# Fitting a helical minibinder to an HTH HARE-type domain

How does a small protein grip a surface where greasy side chains lie among acids and bases? Nonpolar groups favor burial, but covering a charge without supplying a partner is costly. That was the problem posed by this site on an HTH HARE-type domain-containing protein from Mycoplasmatota.

The target sequence: MKTMLDLAIEFLSENKDQDYEFDQIFNHVEENLKSSWEANFVSDRNNYEQVRTKKLGELYRLLTVDGSFIRTHEGLWQLNQQKFN

The starting minibinder, 92 residues long: NEDEEEEKELIKILATILKLFKKILKLFKEIAKKQGDEELAKKIERQIKVIERVEKQAEEGEDLEEVILNIITVIDVIGENIVMLKEVLKKQ

Folding the sequences together gives this model.
Amino acid sequence: MKTMLDLAIEFLSENKDQDYEFDQIFNHVEENLKSSWEANFVSDRNNYEQVRTKKLGELYRLLTVDGSFIRTHEGLWQLNQQKFN
Amino acid sequence: NEDEEEEKELIKILATILKLFKKILKLFKEIAKKQGDEELAKKIERQIKVIERVEKQAEEGEDLEEVILNIITVIDVIGENIVMLKEVLKKQ
């Protein structure tokens, strides 16, 4: 089982010397979880695009809340090396 | 004022939910450890740390609306993860 948080850390860990746009992190998360979101959250009342929009907002807020992530002044994202371990 | 009092009361209720979720995650982490799945236990520990950070923000934050949004998001995400963890741990 991999959560959105696990996947964001995984993506940034593979590329520690680079900063990324939020959308690049989200695309990695989405590629890994799309089937799960379709199985667990898509319904007659909640199509995939609505689920995706909710997940996008949730990931962004998780990155801002969790101390493992730093948003640069240029609006890119990287891991906080002091708190990642 | 009345809005501020309502927000403080909501934060107290939400913080109680966070504490309950943290207890559930600590139990699931111990189950994962007993099953020998240290990678899952580490992933569960990350979720516990997210809760603890939001709890700290709730104690120290002056922007009550932002604190409420942070807590609500964490409750929603962690709640979904708890349901999935229950199934993962049950199959092992």

All structures and binding effects here came from computer prediction, not laboratory tests. Each candidate was built on the baseline, the best design up to that point, and compared with it. Replacements always refer to the binder, whose second and third helices faced the target.

## The target's helix from E58 to V65

The first candidate was Q57H+T73V. The binder's Q57 had grazed the target's V65, while T73 rested against the target's E58 and R61. The predicted hold on the target was far weaker, and the pair was dropped. No reliable binding pose emerged. Removing a hydroxyl beside charged residues may have been costly, but either replacement could have been responsible.

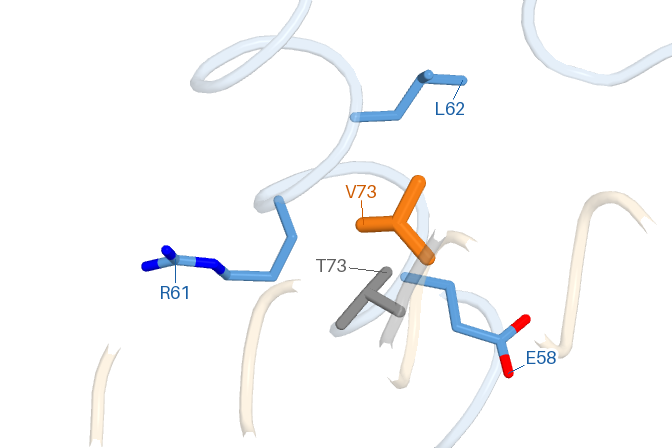
T73V near the target's E58, R61 and L62, with the old side chain gray, the new one orange and target residues blue. The close-ups each come from a single predicted structure, whose polar contacts are dashed; the text goes by what most predictions agree on, which may be fewer bonds.

Next came V50L+L85I. V50, on helix 2, had only skimmed the target's L5, L62 and D66, and L85, on helix 3, lay against the target's M1. Contact was predicted to strengthen, making this the baseline. L50 packed against the target's L62 and D66, and I85 stayed on M1, although the binder's N81 and M84 lost some packing. Leucine's longer reach plausibly filled a gap, but its contribution was not isolated.

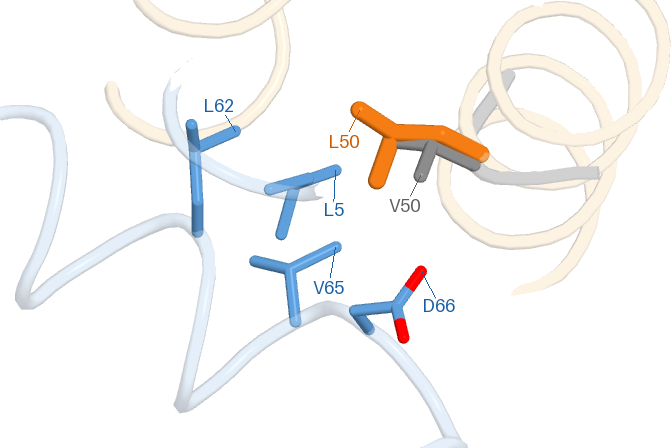
V50L among the target's L5, L62, V65 and D66.

V54I+E66R changed a valine that brushed the target's V65 and a glutamate that formed a salt bridge with the target's R61. The computed verdict was strongly destabilizing for binding. No dependable pose was found. Placing arginine opposite arginine probably turned attraction into repulsion, though the larger residue at 54 may also have mattered.

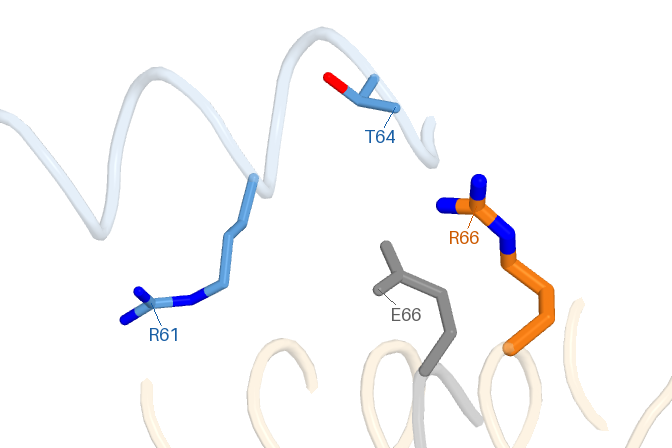
E66R beside the target's R61 and T64.

## The first helix and the target's N-terminal end

I24T altered a helix 1 residue with no steady target contact. The modelled interaction was preserved, and the baseline stood. Threonine made no lasting contact either, consistent with a position outside the interface.

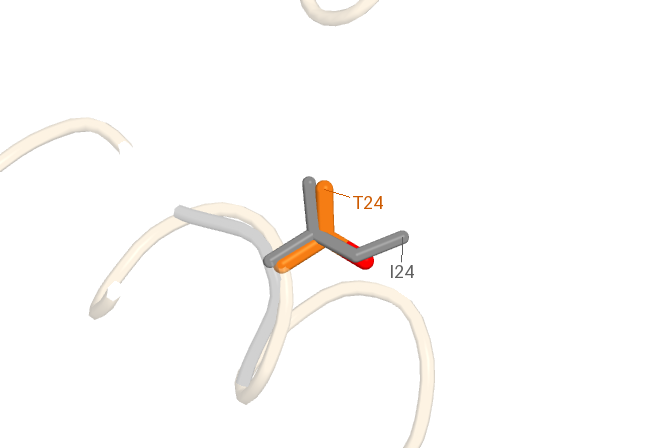
I24T, with no target residue close enough to draw.

In R46Y+M84E, the arginine had paired with the target's D6 and lain against I9, while the methionine had grazed the target's M1. Affinity was predicted to hold steady, so neither replacement was kept. Y46 packed on the target's L5 and hydrogen-bonded to its D66 and S68, and E84 leaned on M1. The binder's K43 took up a salt bridge with D6, perhaps helping to offset the one lost.

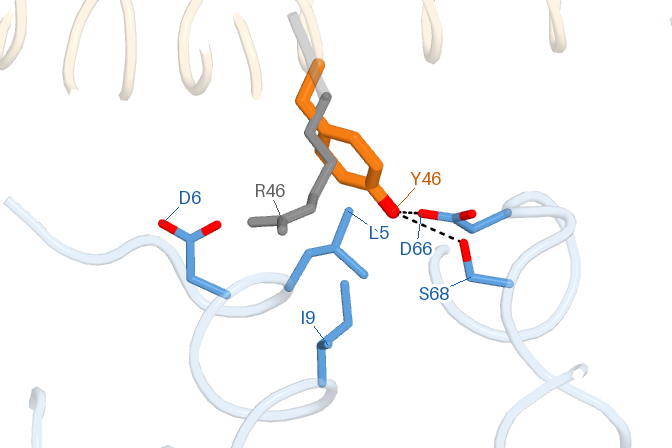
R46Y with the target's L5, D6, I9, D66 and S68.

## Around the target's R61

N70Q lengthened a helix 3 side chain that hydrogen-bonded to the target's R61 and packed against its V65. The binder's predicted hold was much weaker, and the candidate was set aside. It had no convincing pose. Since glutamine keeps the amide and adds just one methylene, this position probably demanded a precise reach.

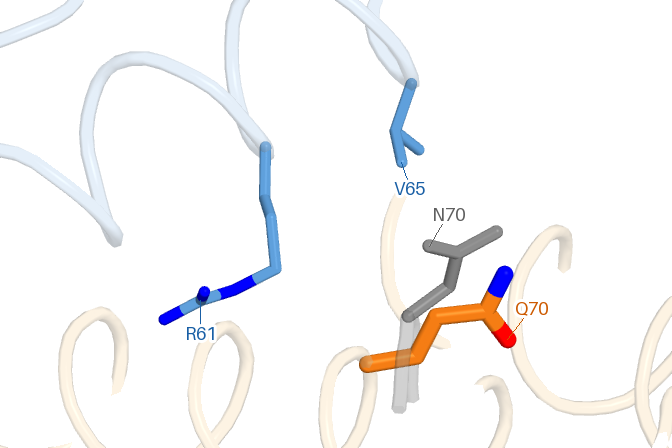
N70Q facing the target's R61 and V65.

E66A+L69W changed two neighbors of the target's R61: the glutamate that paired with its charge and the leucine that lay against it. Contact was expected to weaken sharply, and the pose became uncertain. Alanine could not supply the salt bridge, and tryptophan may have crowded the arginine; the two effects could not be separated.

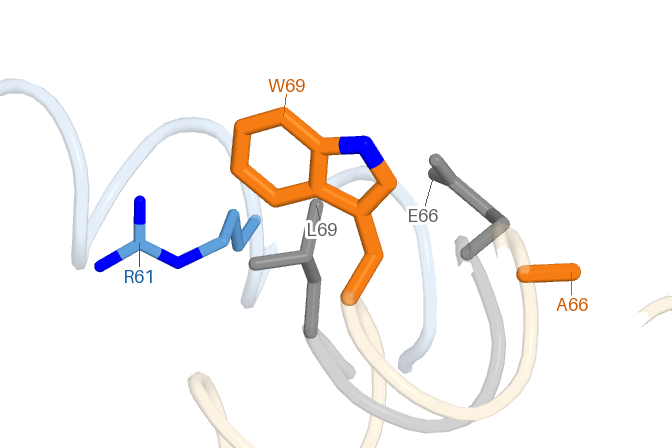
L69W and E66A next to the target's R61.

## The helix 2 edge and the core

In L40E+K43L, the leucine had lightly touched the target's M1, while the lysine had hydrogen-bonded to M1's backbone and packed on the target's D6. The computed verdict was neutral, leaving the baseline in place. E40 took over the hydrogen bond to M1, and L43 settled against the target's K2 and D6. This exchange of roles may explain the even result.

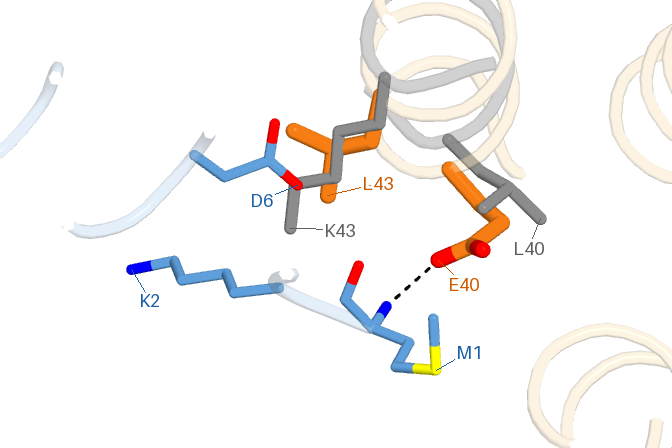
K43L and L40E near the target's M1, K2 and D6.

V54A+E66L trimmed the valine near the target's V65 and replaced the acid paired with its R61. The modelled interaction was greatly weakened, with no trustworthy pose. Shrinking position 54 had fared no better than enlarging it, but both candidates also removed the binder's E66, making the lost salt bridge a shared suspect.

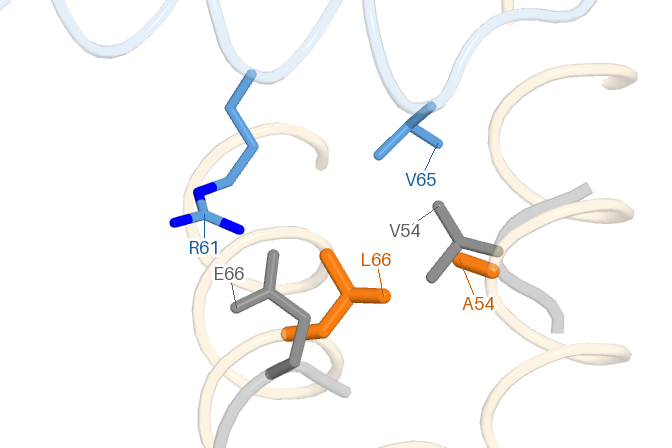
E66L and V54A, overlaid on the baseline's pose, with the target's R61 and V65.

I71A+V83P changed two helix 3 residues, neither in steady contact with the target. This candidate was predicted to enhance affinity and became the baseline. The new residues also stayed off the target, but the binder's L50 gained packing on the target's V65, and T73 on its L62. A subtle shift of the helices was conceivable, though the contacts did not establish a cause. Proline usually disrupts helices, so this was no general recipe.

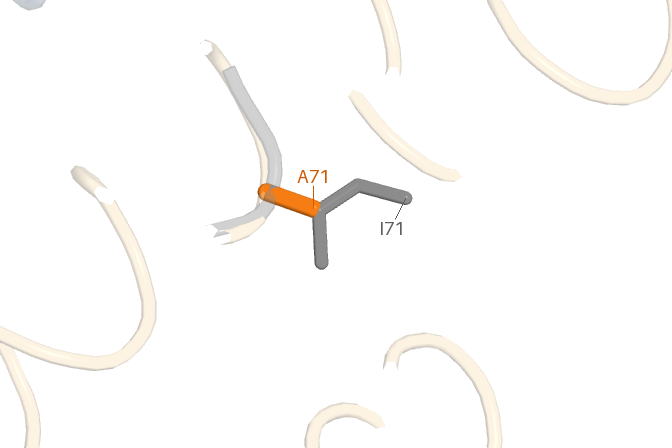
I71A, with no target residue near enough to show.

## The patch around the target's L62

In L50M+E66V, the leucine had packed against the target's L62, V65 and D66, and the glutamate had paired with its R61. The predicted hold was far weaker, so the baseline stayed. M50 touched the target's L5 and L62 but left V65 and D66, while the new valine made no steady contact. Losing the salt bridge again seemed a likely cause, possibly compounded by the altered packing.

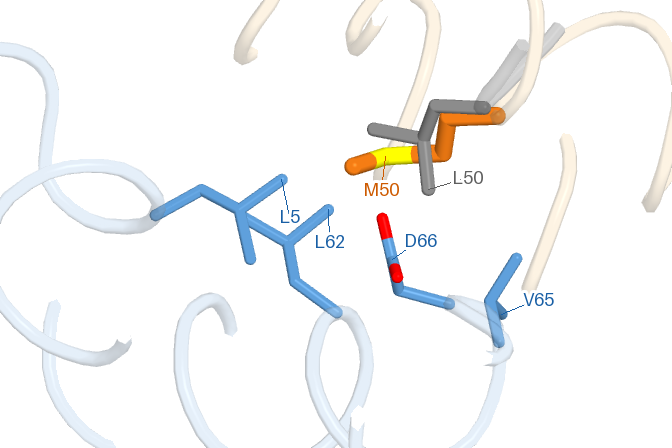
L50M amid the target's L5, L62, V65 and D66.

V54Y+T73Q enlarged both the valine skimming the target's V65 and the threonine nestled against its E58, R61 and L62. Contact was predicted to weaken severely, and no credible pose remained. Either larger side chain might have held the helices away from the target.

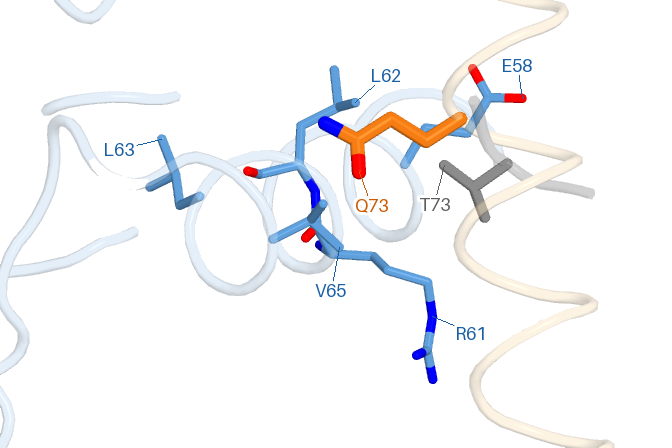
T73Q, overlaid on the baseline's pose, with the target's E58, R61, L62, L63 and V65.

V74F put an aromatic ring on helix 3, where valine had only grazed the target's L62. The computed verdict was heavily destabilizing for binding, and the complex could not be placed with confidence. A light contact need not mean spare room: the ring probably did not fit.

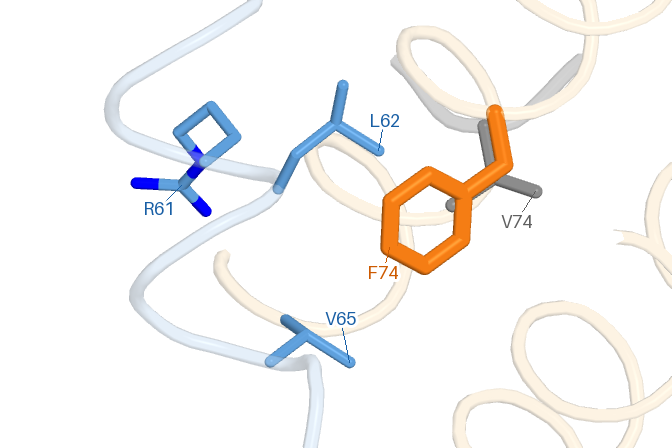
V74F near the target's R61, L62 and V65.

## Polar side chains along helices 2 and 3

K49N replaced a helix 2 lysine that had no stable partner on the target. The predicted interaction was essentially preserved, and the change was not kept. Asparagine found no partner either, suggesting that this charge contributed little.

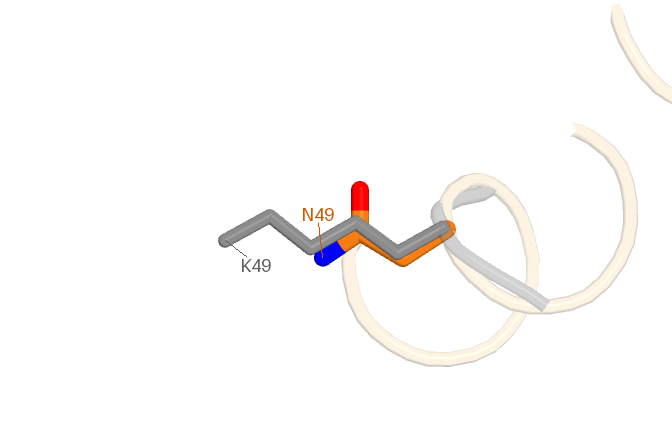
K49N, with no target residue within drawing range.

D76T removed a helix 3 acid that formed a salt bridge with the target's K54 but also sat near its like-charged E58. Affinity was predicted to stay about the same, and the baseline was retained. Threonine only brushed those residues. Giving up an attraction and a repulsion together may have roughly cancelled out.

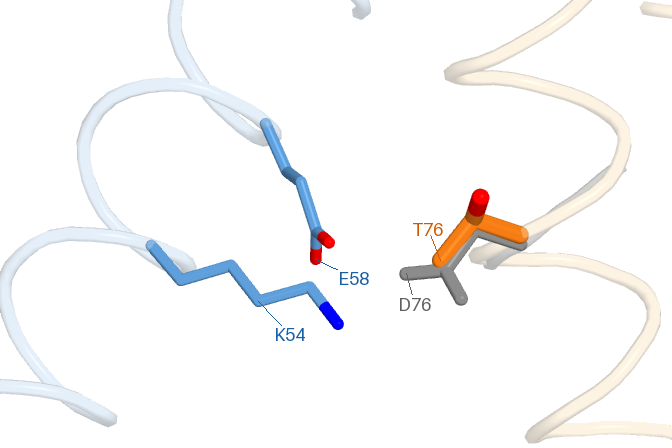
D76T beside the target's K54 and E58.

N70K replaced the asparagine that hydrogen-bonded to the target's R61 and lay against its V65. The modelled hold was much weaker. Lysine packed against both residues but lost the hydrogen bond, and extra packing by the binder's L50 and V54 did not compensate. As with glutamine, a longer side chain seemed unsuitable, this time with a positive charge near arginine as well.

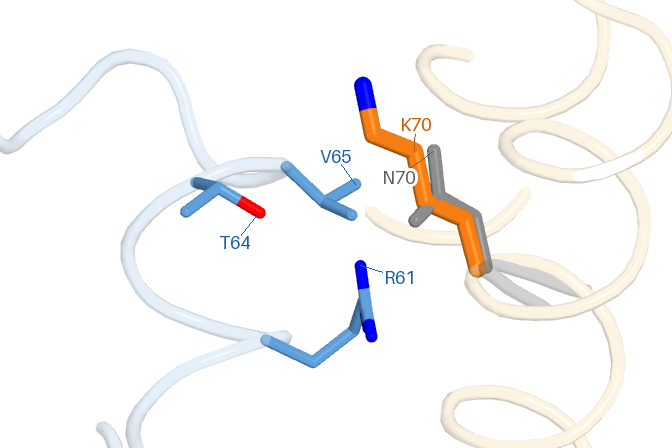
N70K with the target's R61, T64 and V65.

In E80R+N81E, the glutamate had packed on the target's F41 and formed salt bridges with its K54 and K55, despite nearby E58. The asparagine had touched the target's T3. Contact was expected to weaken greatly, and the pair was discarded. R80 still packed on F41 and E81 on T3, but the arginine now faced the lysines with a like charge. That reversal was the likelier culprit, though it was not tested alone.

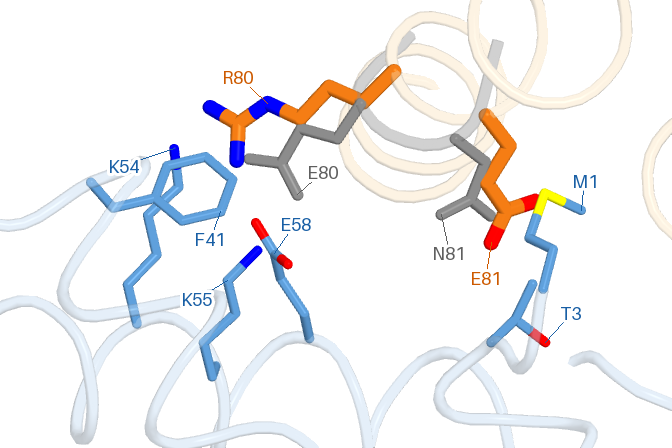
E80R and N81E with the target's M1, T3, F41, K54, K55 and E58.

## Contacts with the target's E58 and D6

T73I put a larger, nonpolar residue where threonine met the target's E58, R61 and L62. The computed verdict was destabilizing, so threonine stayed. Isoleucine kept E58 and R61 but lost L62. Together with the paired valine and glutamine replacements, this suggested a preference for a side chain both small and polar.

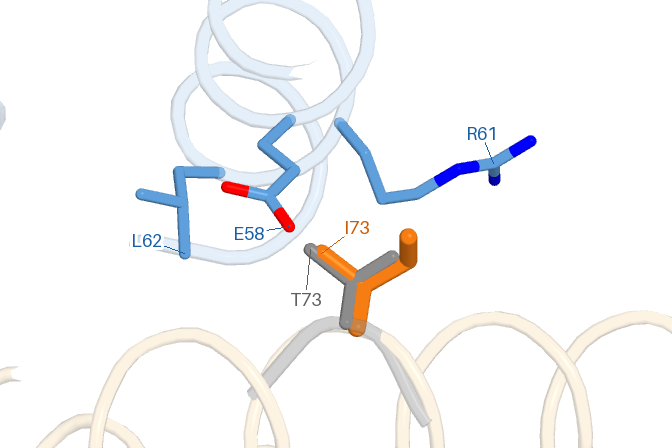
T73I against the target's E58, R61 and L62.

K43T shortened the helix 2 lysine that hydrogen-bonded to the backbone of the target's M1 and packed on its D6. The predicted interaction was strengthened, and the replacement was kept. Threonine both packed on D6 and hydrogen-bonded to it, perhaps anchoring that edge with less flexibility than lysine. Elsewhere, the binder's L50 gained the target's L5 but lost V65, while R46 lost L5 and T73 lost L62.

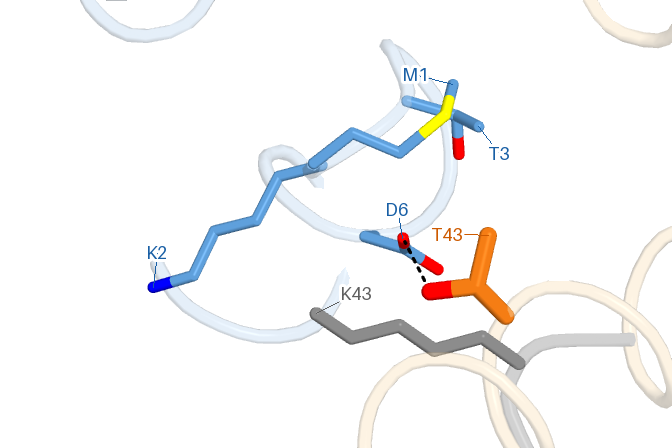
K43T near the target's M1, K2, T3 and D6.

## What the target asks of a binder

The best design carried K43T+V50L+I71A+V83P+L85I. It was predicted to bind far better than the start, with a confidently modelled interface.

Its sequence: NEDEEEEKELIKILATILKLFKKILKLFKEIAKKQGDEELAKTIERQIKLIERVEKQAEEGEDLEEVILNAITVIDVIGENIPMIKEVLKKQ

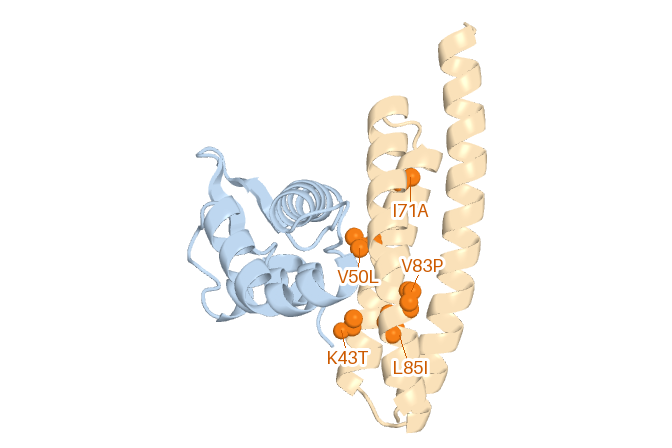
The final complex, with the target pale blue, the binder pale orange and side chains that differ from the start as orange spheres.

The predictions favored a close fit around the target's R61: a short amide at binder position 70, a small hydroxyl-bearing residue at 73 and an acid at 66, although that acid was only ever replaced alongside another residue. They also appeared to favor an acid at 80, facing the target's K54 and K55, whereas the acid at 76 was dispensable.

On helix 2, they favored threonine at 43 for the target's D6 and, with less direct evidence, leucine at 50 for its L5 and L62. In the final model, the binder's R46 and R53 paired with the target's D6 and D66, respectively. The binder's L69 lay on the target's R61, V77 on E58 and L62, and M84, I85 and V88 on M1.

The predictions argued against extra bulk at binder positions 70, 73 and 74, and against positive charges facing the target's R61, K54 or K55.